# Substitutions in a nanobody against an SH3 domain-containing protein

The target is an SH3 domain-containing protein from Ktedonobacterales.

Target sequence: MNRPQADPRRTCHVTKDYQASSPDPISVEAYESFAVSEKRSAWEDNPAWIWVWCTDQRGKSGWMPKNIIHMDADTKVGMTSSAYNAIELTVTVGQKLTIEHEESGWYWCYDQLGNHGWVPISHVLILS

Starting nanobody, numbered sequentially along the chain: QWQLVESGGGLVQAGGSLRLSCTASGFTISSANMGWYRQTAGNEREWVAWILGSRFKIYADSVKGRFTISRDNAKNTVYLQMNSLKPEDTAVYYCAALRVIRSEVSREIYWGQGTPVTVSS

In silico complex, binder last:
Amino acid sequence: MNRPQADPRRTCHVTKDYQASSPDPISVEAYESFAVSEKRSAWEDNPAWIWVWCTDQRGKSGWMPKNIIHMDADTKVGMTSSAYNAIELTVTVGQKLTIEHEESGWYWCYDQLGNHGWVPISHVLILS
Amino acid sequence: QWQLVESGGGLVQAGGSLRLSCTASGFTISSANMGWYRQTAGNEREWVAWILGSRFKIYADSVKGRFTISRDNAKNTVYLQMNSLKPEDTAVYYCAALRVIRSEVSREIYWGQGTPVTVSS
């Protein structure tokens, strides 16, 4: 599997501290099956930003964007076409991050040490 | 051609036990998520259990602690051990398979023909 290709990625800086909520949440590879619960949450009450509580085959749970989950109705089993890790970054005001992509009100970012994780869009400002 | 054949159903008294078997042909169960559903007349099929990968098992709340799903890859067979049976467990039980292909998303359940279970009071 190739490394991710280089893209013109935006940078941002943190405008509000965020403390990561789980150190070892759900983490799945592409097409790896996981359990999908009935539990849903709309991030910032936005009906387009729905997250689903899921559990991987290690028994670790976390929120996954509804938009990336593939499953038939009533199967309780989902999968994604790309790897997904629910890990969040702990960040402090003024920290600079590189944005890889956006999903349901959050950025998947990496910091200057190469650590990856989710950060709320509301906690950062795009540098342009 | 994918086929799933259930066996082991029958009549049993409340409190009793049954073991259902489901033998697959046309594919190797190690490449699929295997599960069980049940259906009573006039209702939609109700999920009972899945075994994901080699050993990750999930159960409907109504059967937790009483039912155990397992697989025997050498026999290409999945089992449902049903203990402490109640009259409300009476249903036709269906084996289910979700194919997992590394480069594809499976969106379809493959079903067996069903095996009836009746739990008398």

Nothing here is measured: the structures and all effects on binding are a model's predictions.

1. The first design changes the nanobody's valine 100 to isoleucine and arginine 107 to proline, both in CDR3. Predicted affinity holds about level. Both positions go from grazing the target to packing on its Met79, and Pro107 also meets its Met71. The binder's Arg102 adds a backbone hydrogen bond to target Tyr31. These extra contacts bring no clear benefit, so the starting sequence remains the running best.

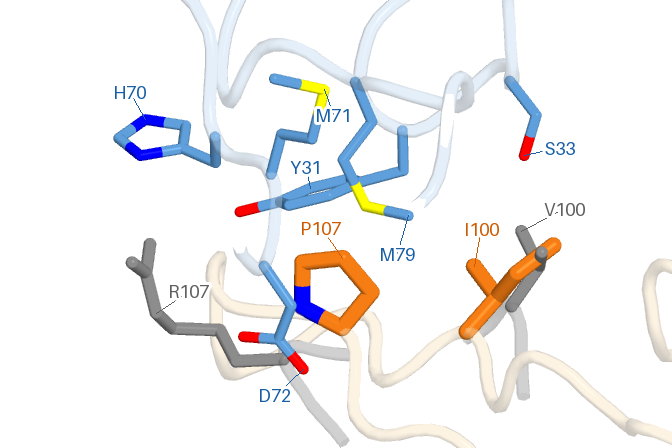
Valine 100 to isoleucine and arginine 107 to proline, with old side chains gray, new ones orange, and target residues including Tyr31, Met71 and Met79 blue. Throughout, dashed lines are the polar contacts of just the one model drawn; the discussion ignores those that don't recur across predictions.

2. Arginine 102 to valine, serine 106 to phenylalanine and arginine 107 to isoleucine come together in CDR3. Predicted affinity falls sharply, and the model cannot place the nanobody reliably. The original residues only brush the target, so lost contacts explain little; trading three polar side chains for hydrophobic ones may alter the loop's shape.

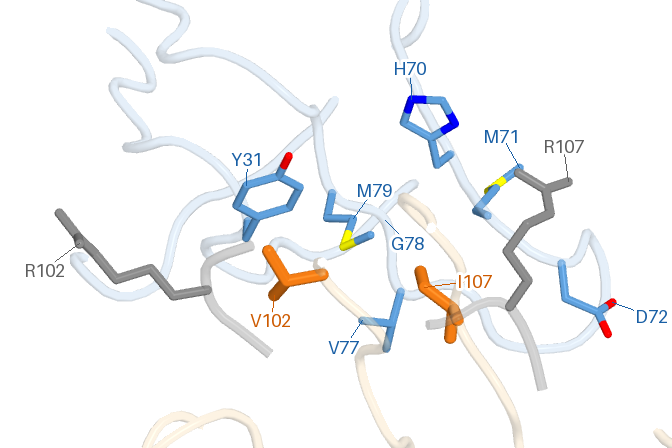
Arginine 102 to valine and arginine 107 to isoleucine, with target Tyr31, His70, Asp72 and Met79.

3. In CDR2, phenylalanine 56 to histidine is paired with isoleucine 58 to phenylalanine. There is a large fall in predicted affinity, with no dependable binding geometry. Phe56 had rested on target Thr55, Asp56 and Gln57, and Ile58 on target Ala35. Either added polarity at 56 or added bulk at 58 could spoil that fit.

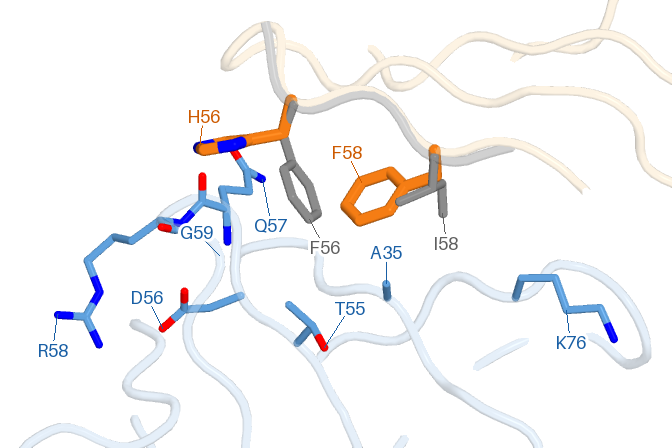
Phenylalanine 56 to histidine and isoleucine 58 to phenylalanine, overlaid on the earlier pose beside target Ala35, Thr55 and Gln57.

4. With leucine 52 to serine and arginine 102 to leucine, predicted affinity falls steeply, and the docking becomes uncertain. In the running best, CDR2's Leu52 lies against target Phe34, Gln57 and Val77, while Arg102 hardly reaches target Tyr31. Losing the hydrophobic packing at 52 seems the likelier cause.

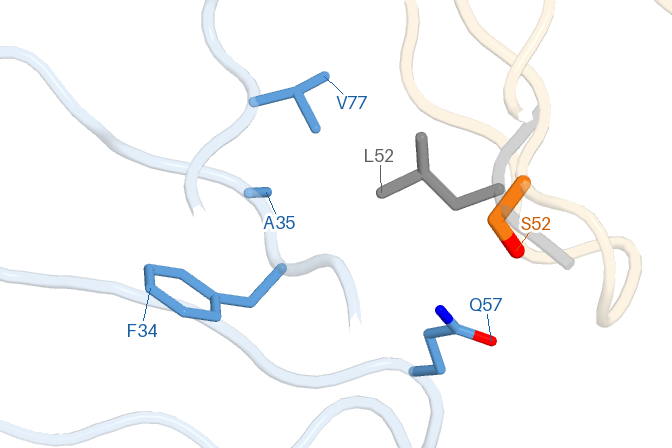
Leucine 52 to serine, placed on the earlier pose near target Phe34, Gln57 and Val77.

5. On its own, arginine 102 to tyrosine makes predicted affinity fall. The ring packs on target Tyr31, which the arginine only skimmed, and binder Trp50 gains packing on target Thr75. The contacts do not explain the loss; perhaps arginine's charge or flexibility suits this part of CDR3.

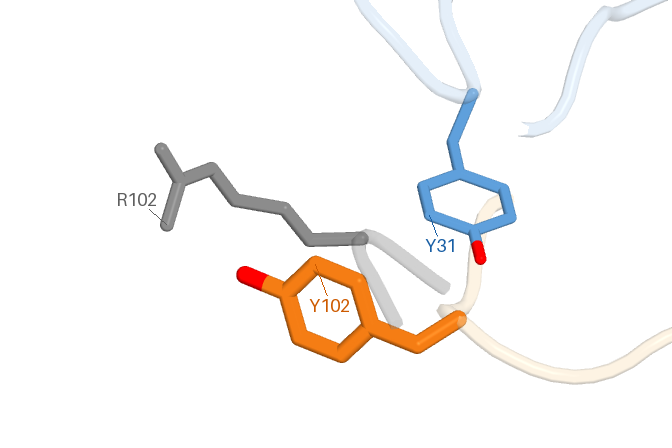
Arginine 102 to tyrosine beside target Tyr31.

6. This design combines leucine 52 to asparagine, isoleucine 101 to phenylalanine and serine 103 to glycine. Predicted affinity falls a long way, and no convincing complex emerges. Neither CDR3 residue had a lasting target contact. A polar amide facing target Phe34 and Val77 is a plausible cause, though a change in CDR3's shape could contribute.

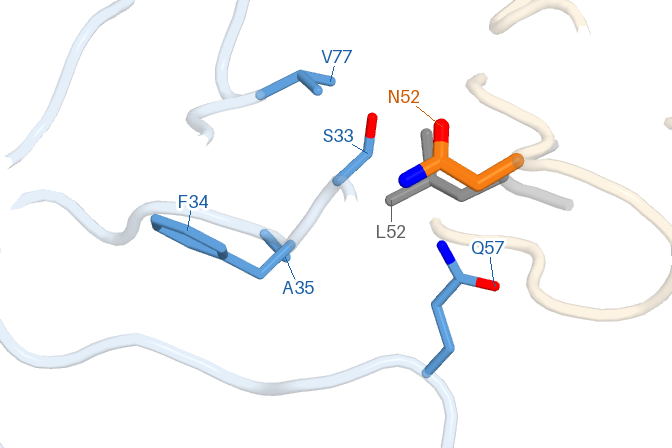
Leucine 52 to asparagine, overlaid on the earlier pose with target Phe34, Ala35 and Val77.

7. Changing glutamate 108 to asparagine leaves predicted affinity essentially unchanged. Both side chains make only glancing contact with target Asp72, while binder Trp50 picks up packing on target Thr75. Any repulsion between the two acids is probably minor. The starting nanobody is still the running best.

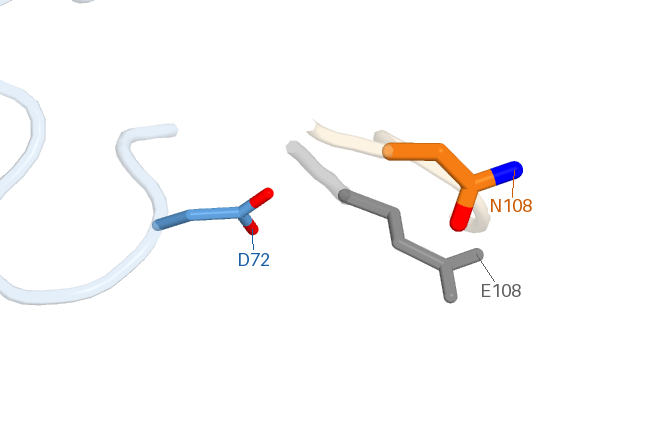
Glutamate 108 to asparagine near target Asp72.

8. Phenylalanine 56 to serine joins arginine 102 to lysine and glutamate 108 to arginine. Predicted affinity falls heavily, and the nanobody's position is left in doubt. Serine is probably too small to cover target Thr55 to Gln57 as the ring did, but the two peripheral CDR3 substitutions, one a charge reversal, may share the blame.

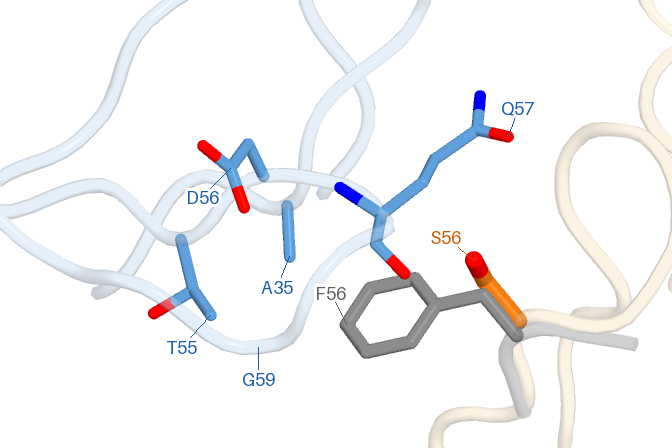
Phenylalanine 56 to serine, set on the earlier pose by target Thr55, Asp56 and Gln57.

9. Leucine 52 to asparagine and isoleucine 101 to phenylalanine now appear as a pair. The fall in predicted affinity is again large, with no reliable docking. The glycine in design 6 is therefore not needed for the loss. Removing leucine from target Phe34 and Val77 remains the simplest explanation, although Phe101 cannot be ruled out.

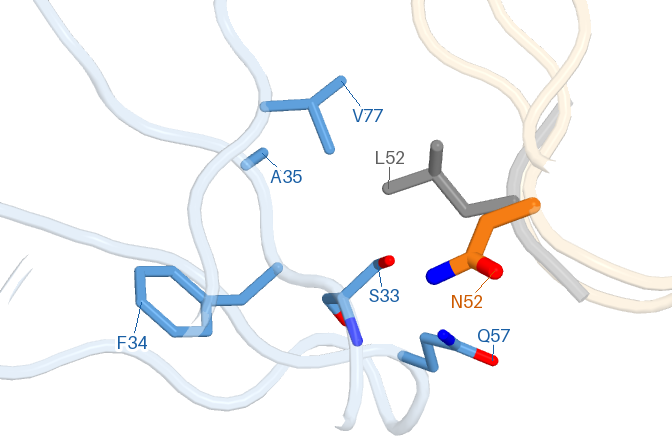
Leucine 52 to asparagine, superimposed on the earlier pose among target Ser33, Phe34 and Val77.

10. After glycine 53 to histidine and valine 100 to glutamine, predicted affinity falls sharply, and the model settles on no clear arrangement. Gly53 had only brushed target Gln57, and Val100 target Tyr31 and Ser33. CDR2 may need glycine's small size or backbone freedom, but such faint contacts cannot decide the matter.

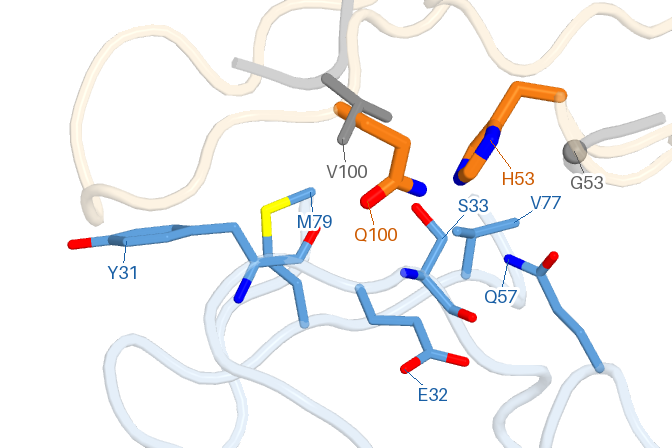
Glycine 53 to histidine and valine 100 to glutamine, laid over the earlier pose with target Tyr31, Ser33 and Gln57.

11. Glycine 53 to glutamine accompanies isoleucine 58 to glutamate. Predicted affinity falls far below that of the running best, leaving no trustworthy complex. Besides replacing the glycine, this design puts a charge where isoleucine covered target Ala35. Burying a carboxylate against a methyl group would probably be costly.

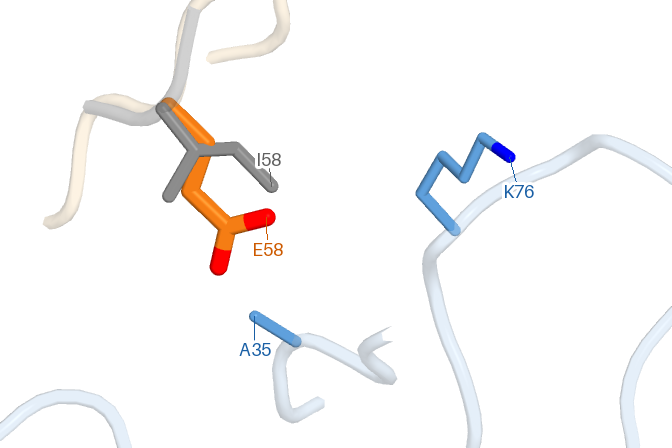
Isoleucine 58 to glutamate, overlaid on the earlier pose near target Ala35 and Lys76.

12. CDR3 takes leucine 98 to tyrosine, isoleucine 101 to methionine and glutamate 104 to tryptophan. Predicted affinity falls steeply, and the binding mode is unresolved. Of the original three, only Leu98 had a consistent contact, with target Val77. Tyrosine may be too large there, since binder Trp50 and Leu52 lean on the same valine.

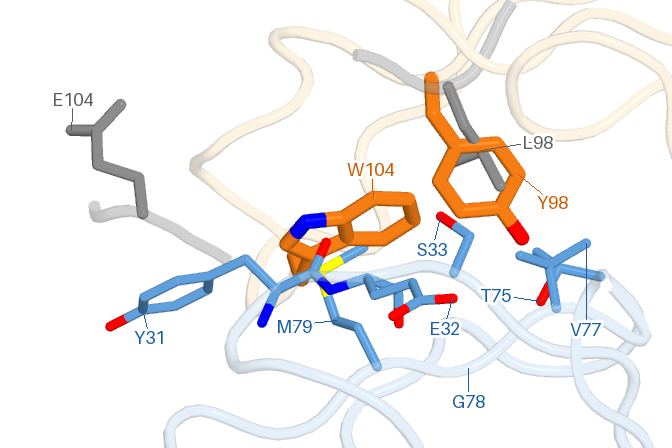
Leucine 98 to tyrosine and glutamate 104 to tryptophan, placed on the earlier pose with target Tyr31 and Val77.

13. Together, glycine 53 to asparagine, glutamate 104 to tyrosine and glutamate 108 to lysine bring a large fall in predicted affinity. No secure placement is found, and the old contacts were too sparse to explain why. All three designs replacing Gly53 have fared badly, which suggests it matters, though each carries other substitutions.

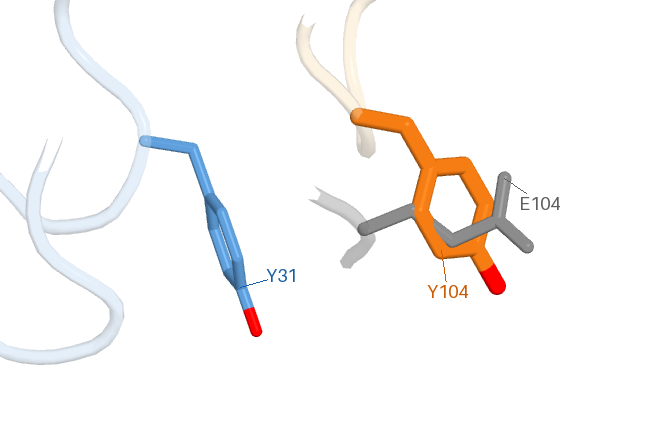
Glutamate 104 to tyrosine with target Tyr31.

14. With phenylalanine 56 to leucine alone, predicted affinity rises. Leucine keeps the packing on target Thr55 and Gln57 but gives up target Asp56, while binder Leu52 shifts from target Gln57 to Ala35. A smaller, still hydrophobic side chain may let CDR2 seat more comfortably. This design becomes the running best.

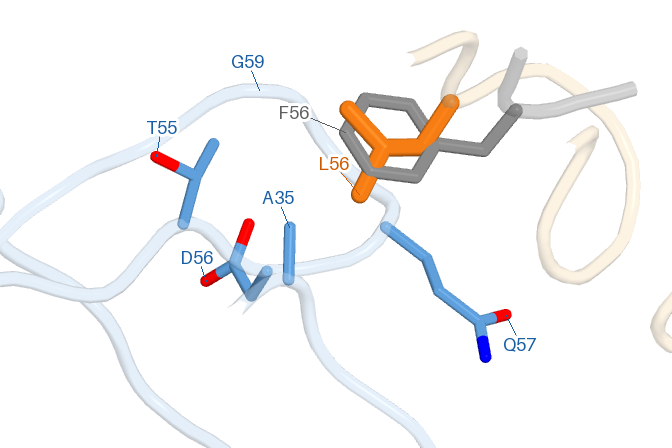
Phenylalanine 56 to leucine beside target Ala35, Thr55, Asp56 and Gln57.

15. On that background, leucine 52 to tyrosine is the sole substitution. Predicted affinity falls sharply, and the model loses its clear docking. Leu52 had nestled among target Phe34, Ala35 and Val77, a patch that seems to suit a compact aliphatic group better than a long, hydroxyl-tipped ring. Here the loss can be assigned to position 52 itself.

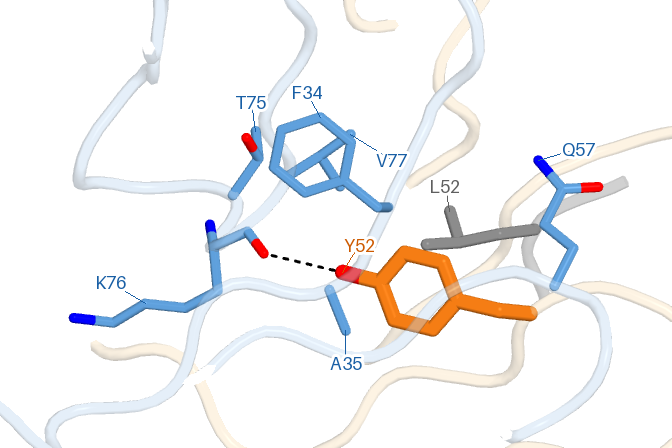
Leucine 52 to tyrosine with target Phe34, Ala35 and Val77.

16. Valine 100 to threonine comes with arginine 107 to glutamine, and predicted affinity rises. In the Leu56 background, Arg107 had packed on target Met79 and hydrogen-bonded to the target's Val77 backbone. Gln107 keeps that bond, packs on target Asp72 instead, and adds hydrogen bonds with target Asp72 and Thr75. Thr100 retains valine's contact with target Met79 but loses target Tyr31. The richer polar network plausibly drives the gain, though neither substitution is isolated. Both enter the running best.

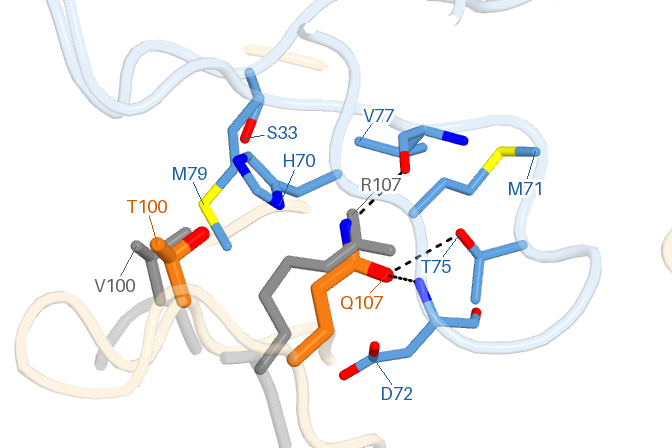
Valine 100 to threonine and arginine 107 to glutamine among target Asp72, Thr75, Val77 and Met79.

17. Next come threonine 100 to valine, glutamine 107 to tyrosine and isoleucine 109 to lysine. Predicted affinity rises again. Tyr107 exchanges glutamine's network for packing across target Val77, Gly78 and Met79, with hydrogen bonds to the target's Ser33 and Gly78 backbone. Lys109 forms a salt bridge with target Asp74, where isoleucine merely grazed target Thr75. Val100 stays on target Met79, now joined by binder Val105. The ring, the charge pair or both may be responsible, and all three substitutions carry forward.

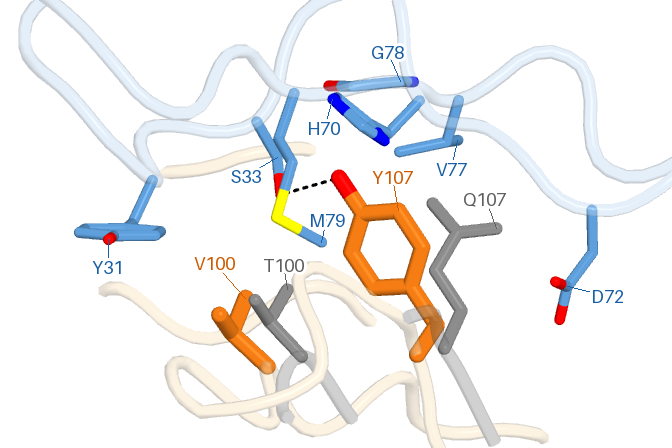
Threonine 100 to valine and glutamine 107 to tyrosine with target Ser33, Val77, Gly78 and Met79.

18. When leucine 56 to tyrosine is combined with serine 106 to leucine, predicted affinity falls. Tyr56 keeps target Thr55 and Gln57 and adds target Gly59, and binder Leu52 regains target Gln57. Position 106 scarcely meets target Met79 either way. The result fits a preference for leucine over a ring at 56, though Leu106 may contribute. Neither substitution is kept.

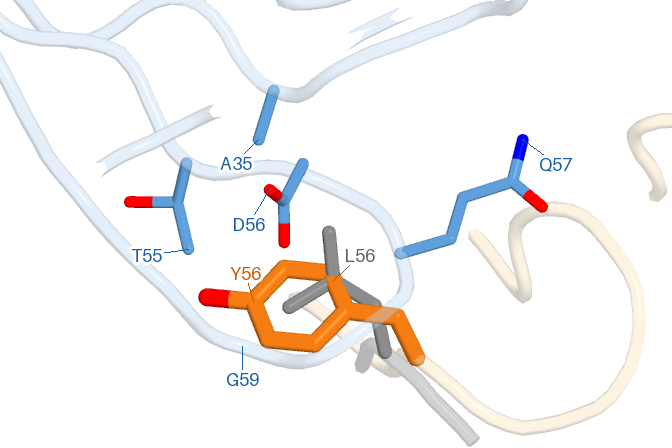
Leucine 56 to tyrosine beside target Thr55, Gln57 and Gly59.

The best overall is design 17, with a confidently modelled interface and predicted affinity far above the start. Its net substitutions are phenylalanine 56 to leucine, arginine 107 to tyrosine and isoleucine 109 to lysine.

Final sequence: QWQLVESGGGLVQAGGSLRLSCTASGFTISSANMGWYRQTAGNEREWVAWILGSRLKIYADSVKGRFTISRDNAKNTVYLQMNSLKPEDTAVYYCAALRVIRSEVSYEKYWGQGTPVTVSS

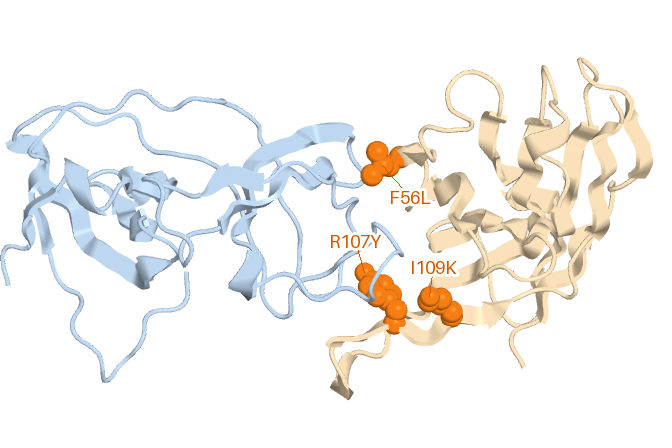
The final complex, with the target pale blue, the nanobody pale orange and side chains that differ from the start as orange spheres.

The predictions favor a binder that surrounds target Val77 with hydrophobic side chains: Trp50, Leu52, Leu98 and Tyr107. In CDR2 they favor moderate aliphatic residues, with Leu52 and Ile58 over target Ala35 and Leu56 against target Thr55 and Gln57. In CDR3 the preferred combination has valines at 100 and 105 on target Met79, a residue at 107 that both packs and hydrogen-bonds, and a positive charge at 109 facing target Asp74. Binder Asn33 bonds to target Ser33 and binder Trp47 rests on target Lys76, though these, like Trp50, are never varied.

The predictions argue against tyrosine at binder positions 52 and 102, and prefer leucine to a ring at 56. Less certainly, because the evidence comes from combined substitutions, they disfavor polar residues at 52 or 56, bulk or charge at 58, a ring at 98 and replacing Gly53. Additional contacts alone do not reliably raise predicted affinity; the size and chemistry of each side chain appear to count for more.